The target was a cyclophilin-like fold protein from Microbacteriaceae.

Target sequence: MPDSNGTPITLTIDDQVITATLHDNPAANALAQQLPLTLTFDDFNSVEKIATLASPPSMDGMPTGADPEIGDIGLWAPGGNLVLYYGDVGYWNGIARLGTFDDVAAIKALSGPFTVTITTQ

Starting binder sequence: GLSIKELANKFLMAIRDVAQNPDFEEPIAEWVKTLSKERQKLVLKIAEEYANNPEVAKLLERLKEIVQ

In silico complex, binder last:
Amino acid sequence: MPDSNGTPITLTIDDQVITATLHDNPAANALAQQLPLTLTFDDFNSVEKIATLASPPSMDGMPTGADPEIGDIGLWAPGGNLVLYYGDVGYWNGIARLGTFDDVAAIKALSGPFTVTITTQ
Amino acid sequence: GLSIKELANKFLMAIRDVAQNPDFEEPIAEWVKTLSKERQKLVLKIAEEYANNPEVAKLLERLKEIVQ
């Protein structure tokens, strides 16, 4: 039985499979209801990989902002973006913490745009 | 043109850039010069909200000189 504290998900990138978990919060739950998704990520500032969501979750029920940790999955609400954090970003209003992903080094190492298929486990 | 919401996001991403690398200050300042006065005032207000970050504070002072 899965742990009641989150939704296990898989990030599939070509021949790489990265496990991850979405938190149990309003924005993360809204994202989970949209899976499966296929998204194209690109690098921003050597601290994160960022993709644009067609139907981004709202910040309703979430804190105003967050200081994400390395290995977090986040929402950047102003841009409607899903984010994989691999560097230190600092606190910004409009960031919501949605979950965590494993194998940060694999994500950090990717060059140029890459496509991720996100599925529930 | 960009909508007001798109402009706000683009500028927010720009100040996140300068927070990580001060070399972004000059390109951002040059871009802000191309905006209407109304839009320049908007981005100035956004920068003021984040001026606790030292690099954003530097950008803010540069933008005040541009936005008369």

All structures and binding outcomes here were computed, and none was measured.

## Trial 1: position 53

The model said that N53→K strengthened the interface with the target. N53, in a binder loop, had made no lasting contact. The lysine lay against target W92 and hydrogen-bonded to the backbone of target Y91. Lysine probably suited the spot because its long stem can rest on an aromatic ring while its amino group reaches a polar partner. This variant became the parent sequence, the best so far and the basis for the next swap.

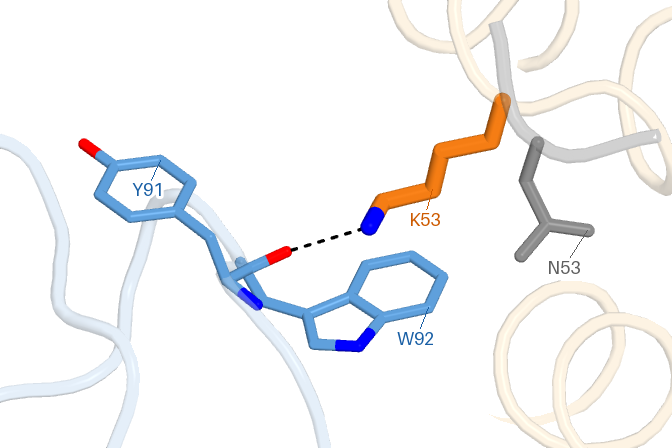
N53→K beside target Y91 and W92, with the old side chain in gray, the new one in orange and target residues in blue. Only one of the repeated predictions is pictured each time, with dashes for its possible hydrogen bonds; the text goes by what most predictions agree on, which may be fewer bonds.

## Trial 2: position 24

Introducing F24→Y left the binder's predicted affinity about the same. Both rings, on binder helix 2, only grazed target N45, so the added hydroxyl apparently found nothing useful to do. The parent sequence kept F24.

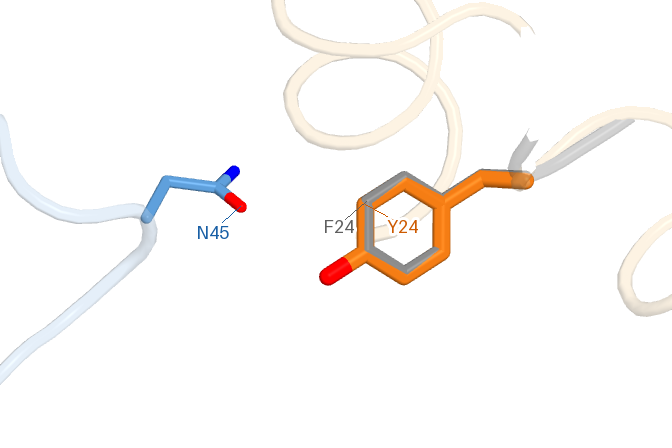
F24→Y with target N45.

## Trial 3: positions 19 and 53

With A19→L and K53→P, binding would probably have been compromised. On binder helix 1, A19 had sat against target W92, which the larger leucine only brushed. Proline, with no hydrogen-bond donor, gave up the lysine's bond to target Y91 and its contact with W92.

Binder I15 also left W92, and binder D17 and Q20 lost hydrogen bonds to target N45 and D88. New contacts elsewhere, including a bond from binder E49 to target N93, evidently did not compensate. Neither swap was kept.

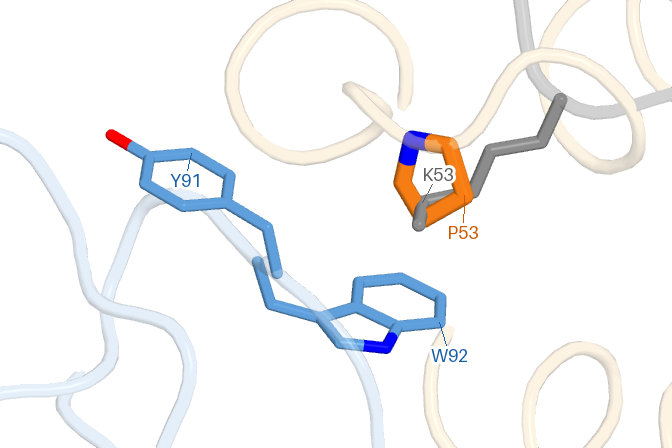
K53→P with target Y91 and W92.

## Trial 4: positions 12 and 15

What L12→F and I15→V produced was weaker predicted binding. On helix 1, L12 had touched both target W76 and P78, while phenylalanine kept only P78. V15 still met target W92. Binder N9 lost its hydrogen bonds to target W76 and the G79 backbone, along with its contact with P78. The bulky ring may have unseated this end of the helix, though the swaps were not separated. Both were discarded.

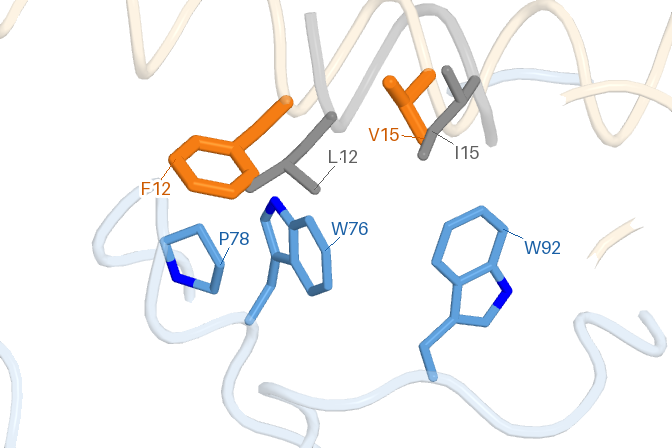
L12→F and I15→V with target W76, P78 and W92.

## Trial 5: positions 16, 19, 24 and 50

The variant with R16→H, A19→F, F24→N and Y50→Q was predicted to bind far worse and was dropped. It could not be placed reliably on the target, so only the old contacts could be read. R16, on helix 1, had lain among target F44, W76 and W92 and formed a salt bridge with target E48. Histidine is shorter and mostly uncharged, which made that swap a suspect, but A19 and helix 3's Y50 had also touched W92.

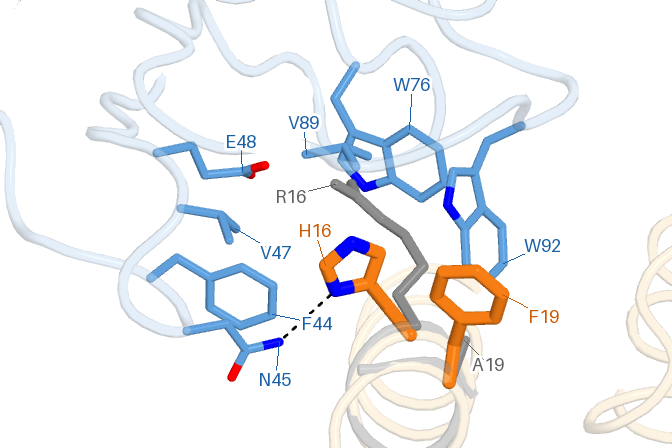
R16→H and A19→F with target F44, N45, V47, E48, W76, V89 and W92.

## Trial 6: position 16

The model said that R16→A greatly weakened the interface, leaving no dependable binding geometry. This swap isolated the arginine. Its flat, positive head group is well suited to aromatic faces and to a carboxylate like target E48, and alanine's methyl can serve neither. I read R16 as an anchor, and it stayed.

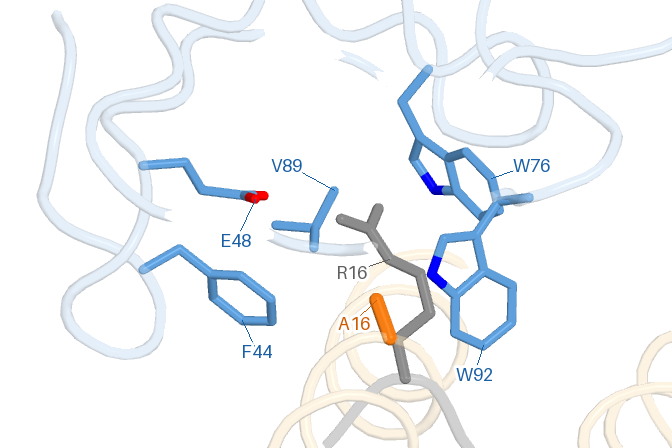
R16→A with target F44, E48, W76, V89 and W92.

## Trial 7: positions 17 and 50

Introducing D17→H and Y50→D increased the predicted affinity. On helix 1, histidine kept the aspartate's hydrogen bond to target N45 and also rested against that residue. The backbone of binder R16 and binder N21 gained hydrogen bonds to N45 too. Binder Y50 had leaned on target W92 and N93, whereas D50 only skimmed W92.

The closer engagement of N45 was a plausible source of the gain, but neither swap was tested alone. Both entered the parent sequence.

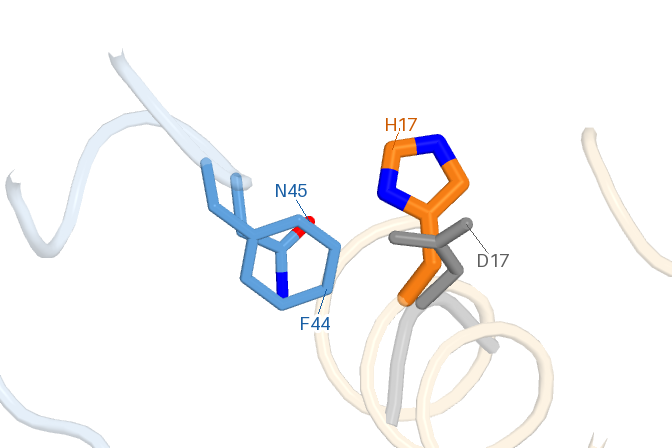
D17→H with target F44 and N45.

## Trial 8: position 10

With K10→R, binding would probably have been severely compromised, and the model found no convincing placement. K10, on helix 1, had made no persistent target contact and the swap preserved its charge, so the contacts did not explain the result. Lysine was retained.

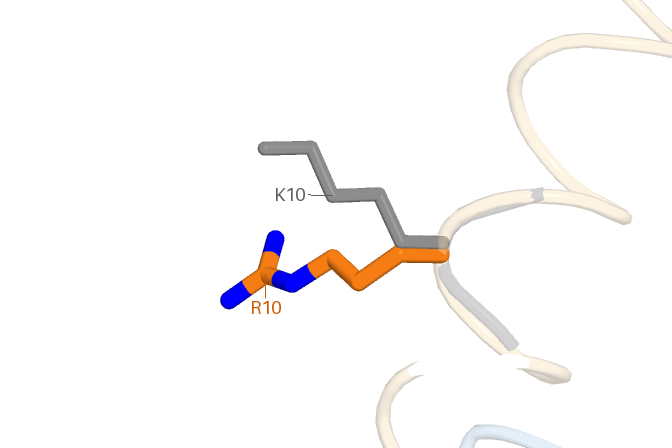
K10→R, with the variant laid onto the earlier design's pose and no target residue near enough to draw.

## Trial 9: position 16

What R16→F produced was much weaker predicted binding, with no trustworthy pose. Phenylalanine might seem a natural partner for target F44, W76 and W92, but it cannot form the salt bridge to target E48. Taken with the alanine result, this suggested that the site needed arginine's charge and reach, and that hydrophobic bulk was no substitute. R16 stayed.

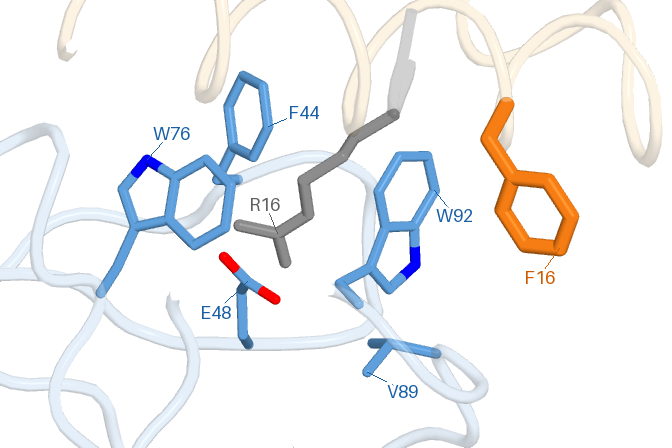
R16→F with target F44, E48, W76, V89 and W92.

## Trial 10: positions 13, 15, 21 and 53

The M13→L, I15→L, N21→M and K53→P variant was rejected, with far poorer predicted binding and an uncertain placement. In the parent sequence, M13 on helix 1 had covered target F44 and W76, and I15 had met W92. Loop residues N21 and K53 had hydrogen-bonded to target N45 and Y91, respectively. Methionine and proline were poor candidates to preserve those bonds, but no single swap could be blamed.

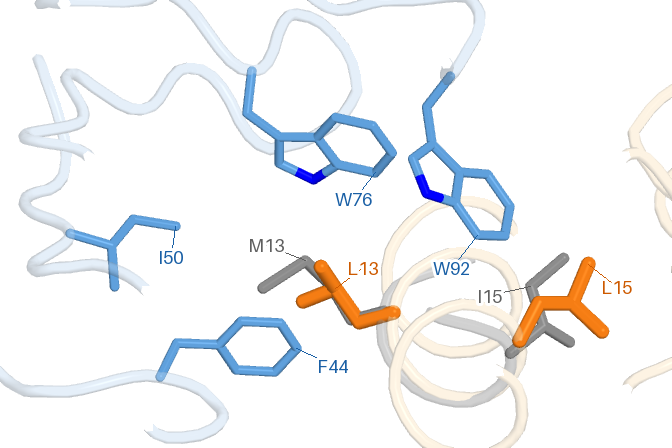
M13→L and I15→L with target F44, I50, W76 and W92.

## Trial 11: position 15

The model said that I15→L, alone this time, strengthened the interface. Leucine touched target W92 as isoleucine had, and binder N21 lost its bond to target N45, so the contacts offered no clear explanation. Leucine branches farther from the backbone and favors helices, which may have helped it settle against the ring. It joined the parent sequence, and its success suggested that the trouble in trial 10 lay with the other swaps or their combination.

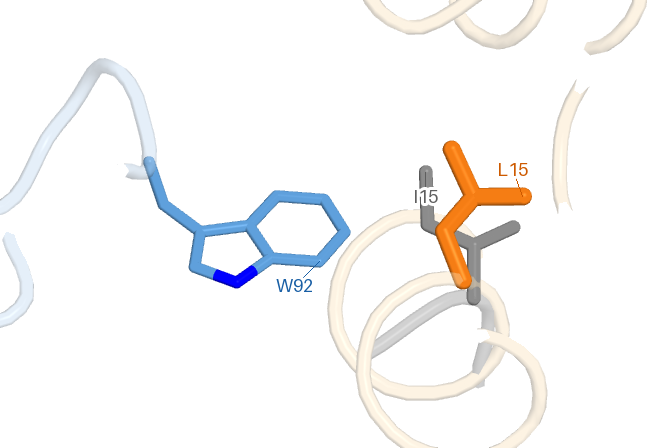
I15→L with target W92.

## Trial 12: position 20

Introducing Q20→M decreased the predicted affinity. On helix 1, glutamine had rested against target N45 and hydrogen-bonded to the backbone of target D88. Methionine, of similar length, kept the N45 contact but lost the bond, so the amide was probably what mattered. Q20 was kept.

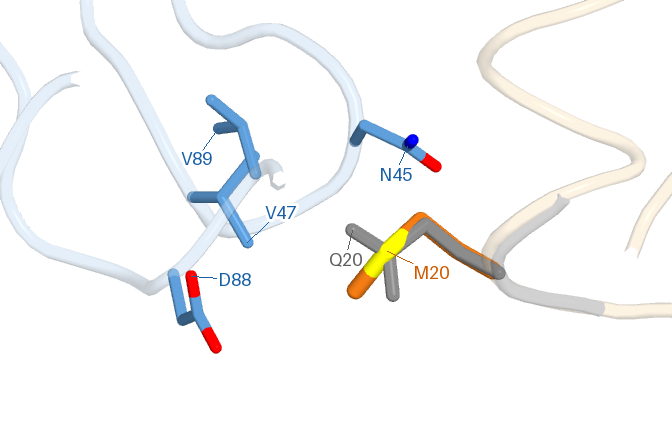
Q20→M with target N45, V47, D88 and V89.

## Trial 13: position 10

With K10→R, now tried in the newer parent sequence, binding would probably have been badly compromised again. This time the binder took a shifted pose. Whereas K10 had stayed clear of the target, R10 met target F44, W76 and W92 and formed a salt bridge with E48, the partners R16 had in the parent. Binder N9 lost contact with target G79, and binder H17 no longer rested against N45.

The extra arginine may have competed for the anchoring site and pulled the helix out of register, which could also account for trial 8. The swap was discarded.

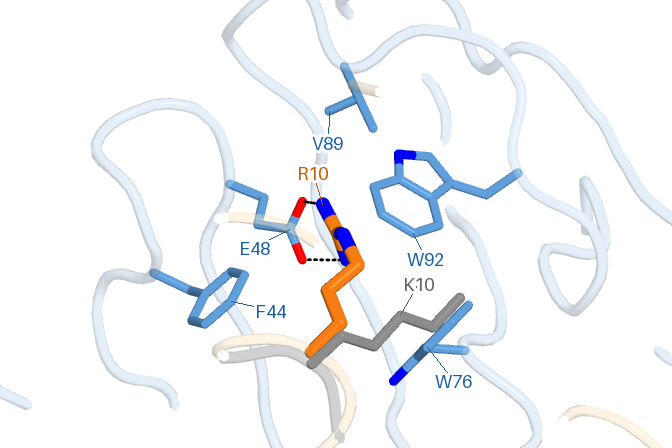
K10→R with target F44, E48, W76, V89 and W92, the old binder laid onto the new pose.

## Trial 14: position 5

What K5→E produced was essentially unaltered predicted binding. Neither residue, early in helix 1, engaged the target, which probably explained why reversing the charge mattered so little. The parent sequence kept K5.

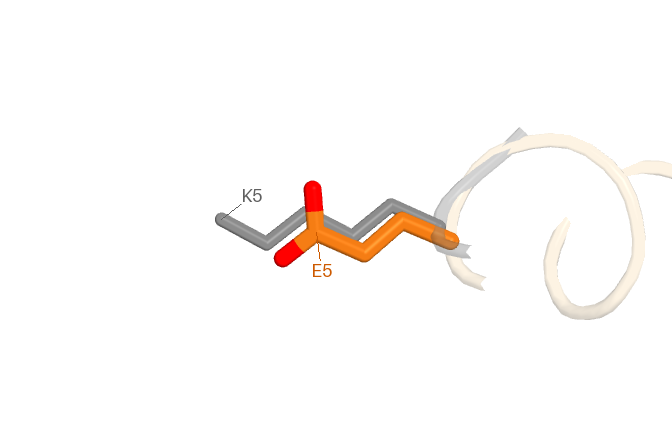
K5→E, with no target residue near enough to draw.

## Trial 15: positions 17, 21, 28 and 44

The H17→S, N21→D, I28→A and L44→I variant was a keeper, predicted to bind far better. Serine preserved the hydrogen bond to target N45 while shedding histidine's packing against F44 and N45. Binder Q20 gained contact with target V47, and the R16 backbone lost its bond to N45. Binder positions 21, 28 and 44, in a loop, helix 2 and helix 3, had no sustained target contact before or after.

The small serine may have let helix 1 settle more comfortably, or the other swaps may have adjusted the fold. The contacts did not account for so large a gain, and all four passed into the parent sequence together.

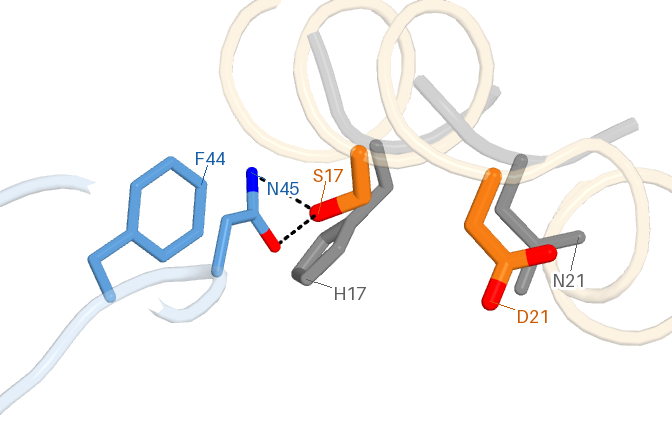
H17→S and N21→D with target F44 and N45.

## Trial 16: positions 17 and 19

The model said that S17→E and A19→H greatly weakened the interface. Glutamate lost the serine's hydrogen bond to target N45, and histidine lost the alanine's contact with target W92, with neither finding another partner. Binder Q20 also lost its contact with target V47 and a bond to the V89 backbone. As with leucine in trial 3, a larger residue at 19 may have fitted poorly beside W92, though it was never tested alone. Neither swap was kept.

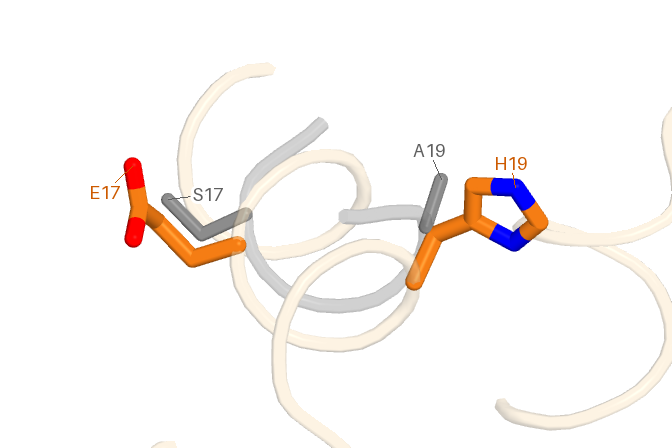
S17→E and A19→H, with the old binder laid onto the new pose and no target residue near enough to draw.

## Trial 17: positions 12 and 20

Introducing L12→I and Q20→E sharply decreased the predicted affinity and left the binder without a credible placement. Q20 had been hydrogen-bonding to the backbone of target D88 and V89. Glutamate cannot normally donate such bonds and would bring a negative charge near D88. Isoleucine's different branching might also have spoiled the fit that L12 had against target W76 and P78. Both were set aside.

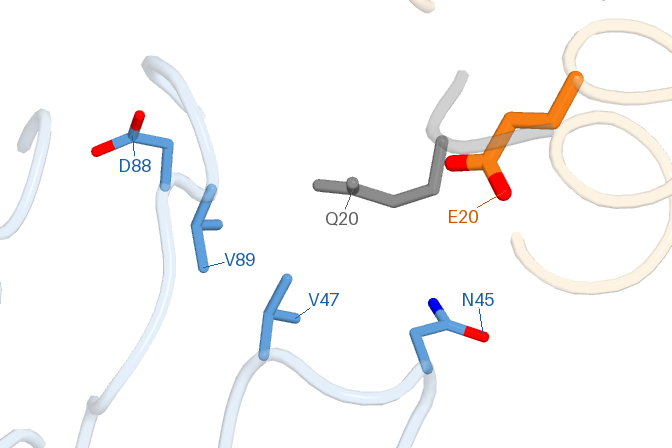
Q20→E with target N45, V47, D88 and V89, the variant laid onto the earlier design's pose.

## Trial 18: positions 18, 28, 50 and 53

With V18→I, A28→I, D50→Y and K53→N, binding would probably have been compromised. Binder positions 18 and 28 stayed away from the target. The restored Y50 touched target N93 as well as W92, but N53 lost the lysine's contact with W92 and its bond to the Y91 backbone. That reversed the gain isolated in trial 1 and was the likeliest contributor. The parent sequence stood.

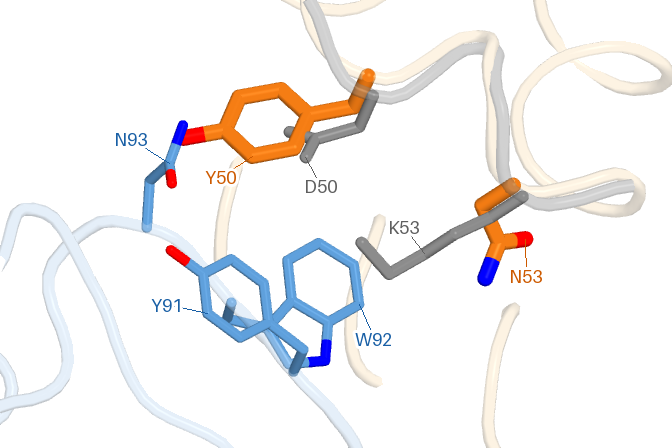
D50→Y and K53→N with target Y91, W92 and N93.

## Trial 19: positions 13, 20, 53 and 56

What M13→A, Q20→L, K53→E and V56→N produced was far weaker predicted binding, with no reliable complex. Alanine removed most of the side chain that had covered target F44 and W76. Leucine lacked the amide that had bonded to target D88 and V89, and glutamate reversed the charge beside target Y91 and W92. V56, on helix 4, had only brushed W92. Several losses probably added up, and none of the swaps was kept.

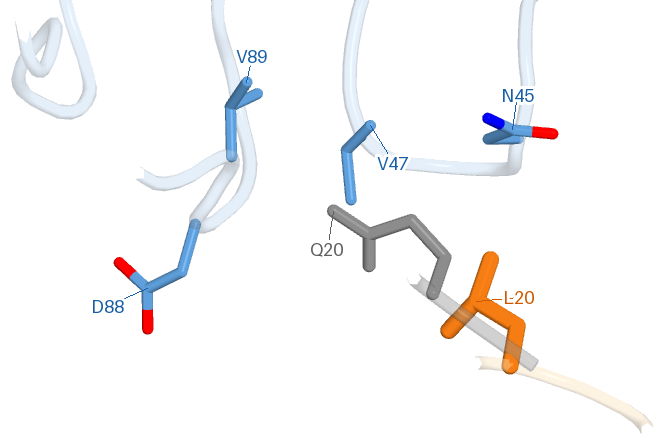
Q20→L with target N45, V47, D88 and V89, the variant laid onto the earlier design's pose.

## The final design

The best design came from trial 15. It carried I15→L, D17→S, N21→D, I28→A, L44→I, Y50→D and N53→K, had a confidently modelled interface, and was predicted to bind far better than the start.

Final binder sequence: GLSIKELANKFLMALRSVAQDPDFEEPAAEWVKTLSKERQKLVIKIAEEDANKPEVAKLLERLKEIVQ

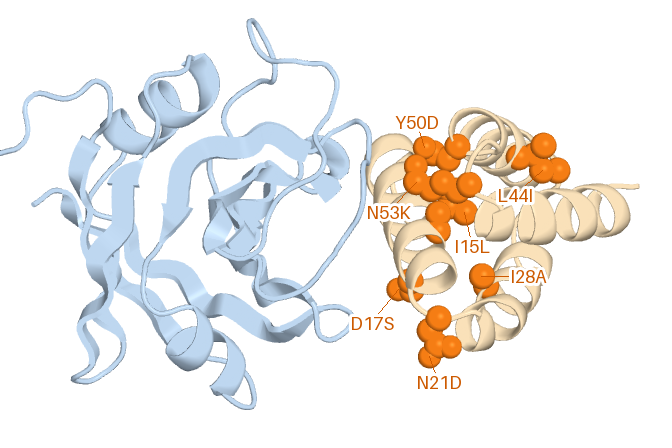
The whole final complex, with the target in pale blue, the binder in pale orange and side chains that differ from the start as orange spheres.

## What the predictions favored

The predictions favored a helix anchored by arginine at binder position 16, lying among target F44, W76 and W92 and paired with E48. Binder L12 and M13 supplied hydrophobic cover for target W76, P78 and F44, while binder N9 hydrogen-bonded to W76 and G79.

Around target W92, they favored leucine at binder position 15, a small alanine at 19 and a lysine at 53 that also reached the Y91 backbone. A large ring at 50 was dispensable. The target's polar loops called for hydrogen-bonding side chains: glutamine at 20 for the D88 and V89 backbone, and a partner for N45 at 17, where the best design had serine.

The clearest things to avoid were replacing R16, adding an arginine at 10, and losing the amide at 20 or the lysine at 53. Larger residues at 19 and replacements at 12 or 13 also fared poorly in the predictions, but only alongside other swaps, so those warnings were less certain.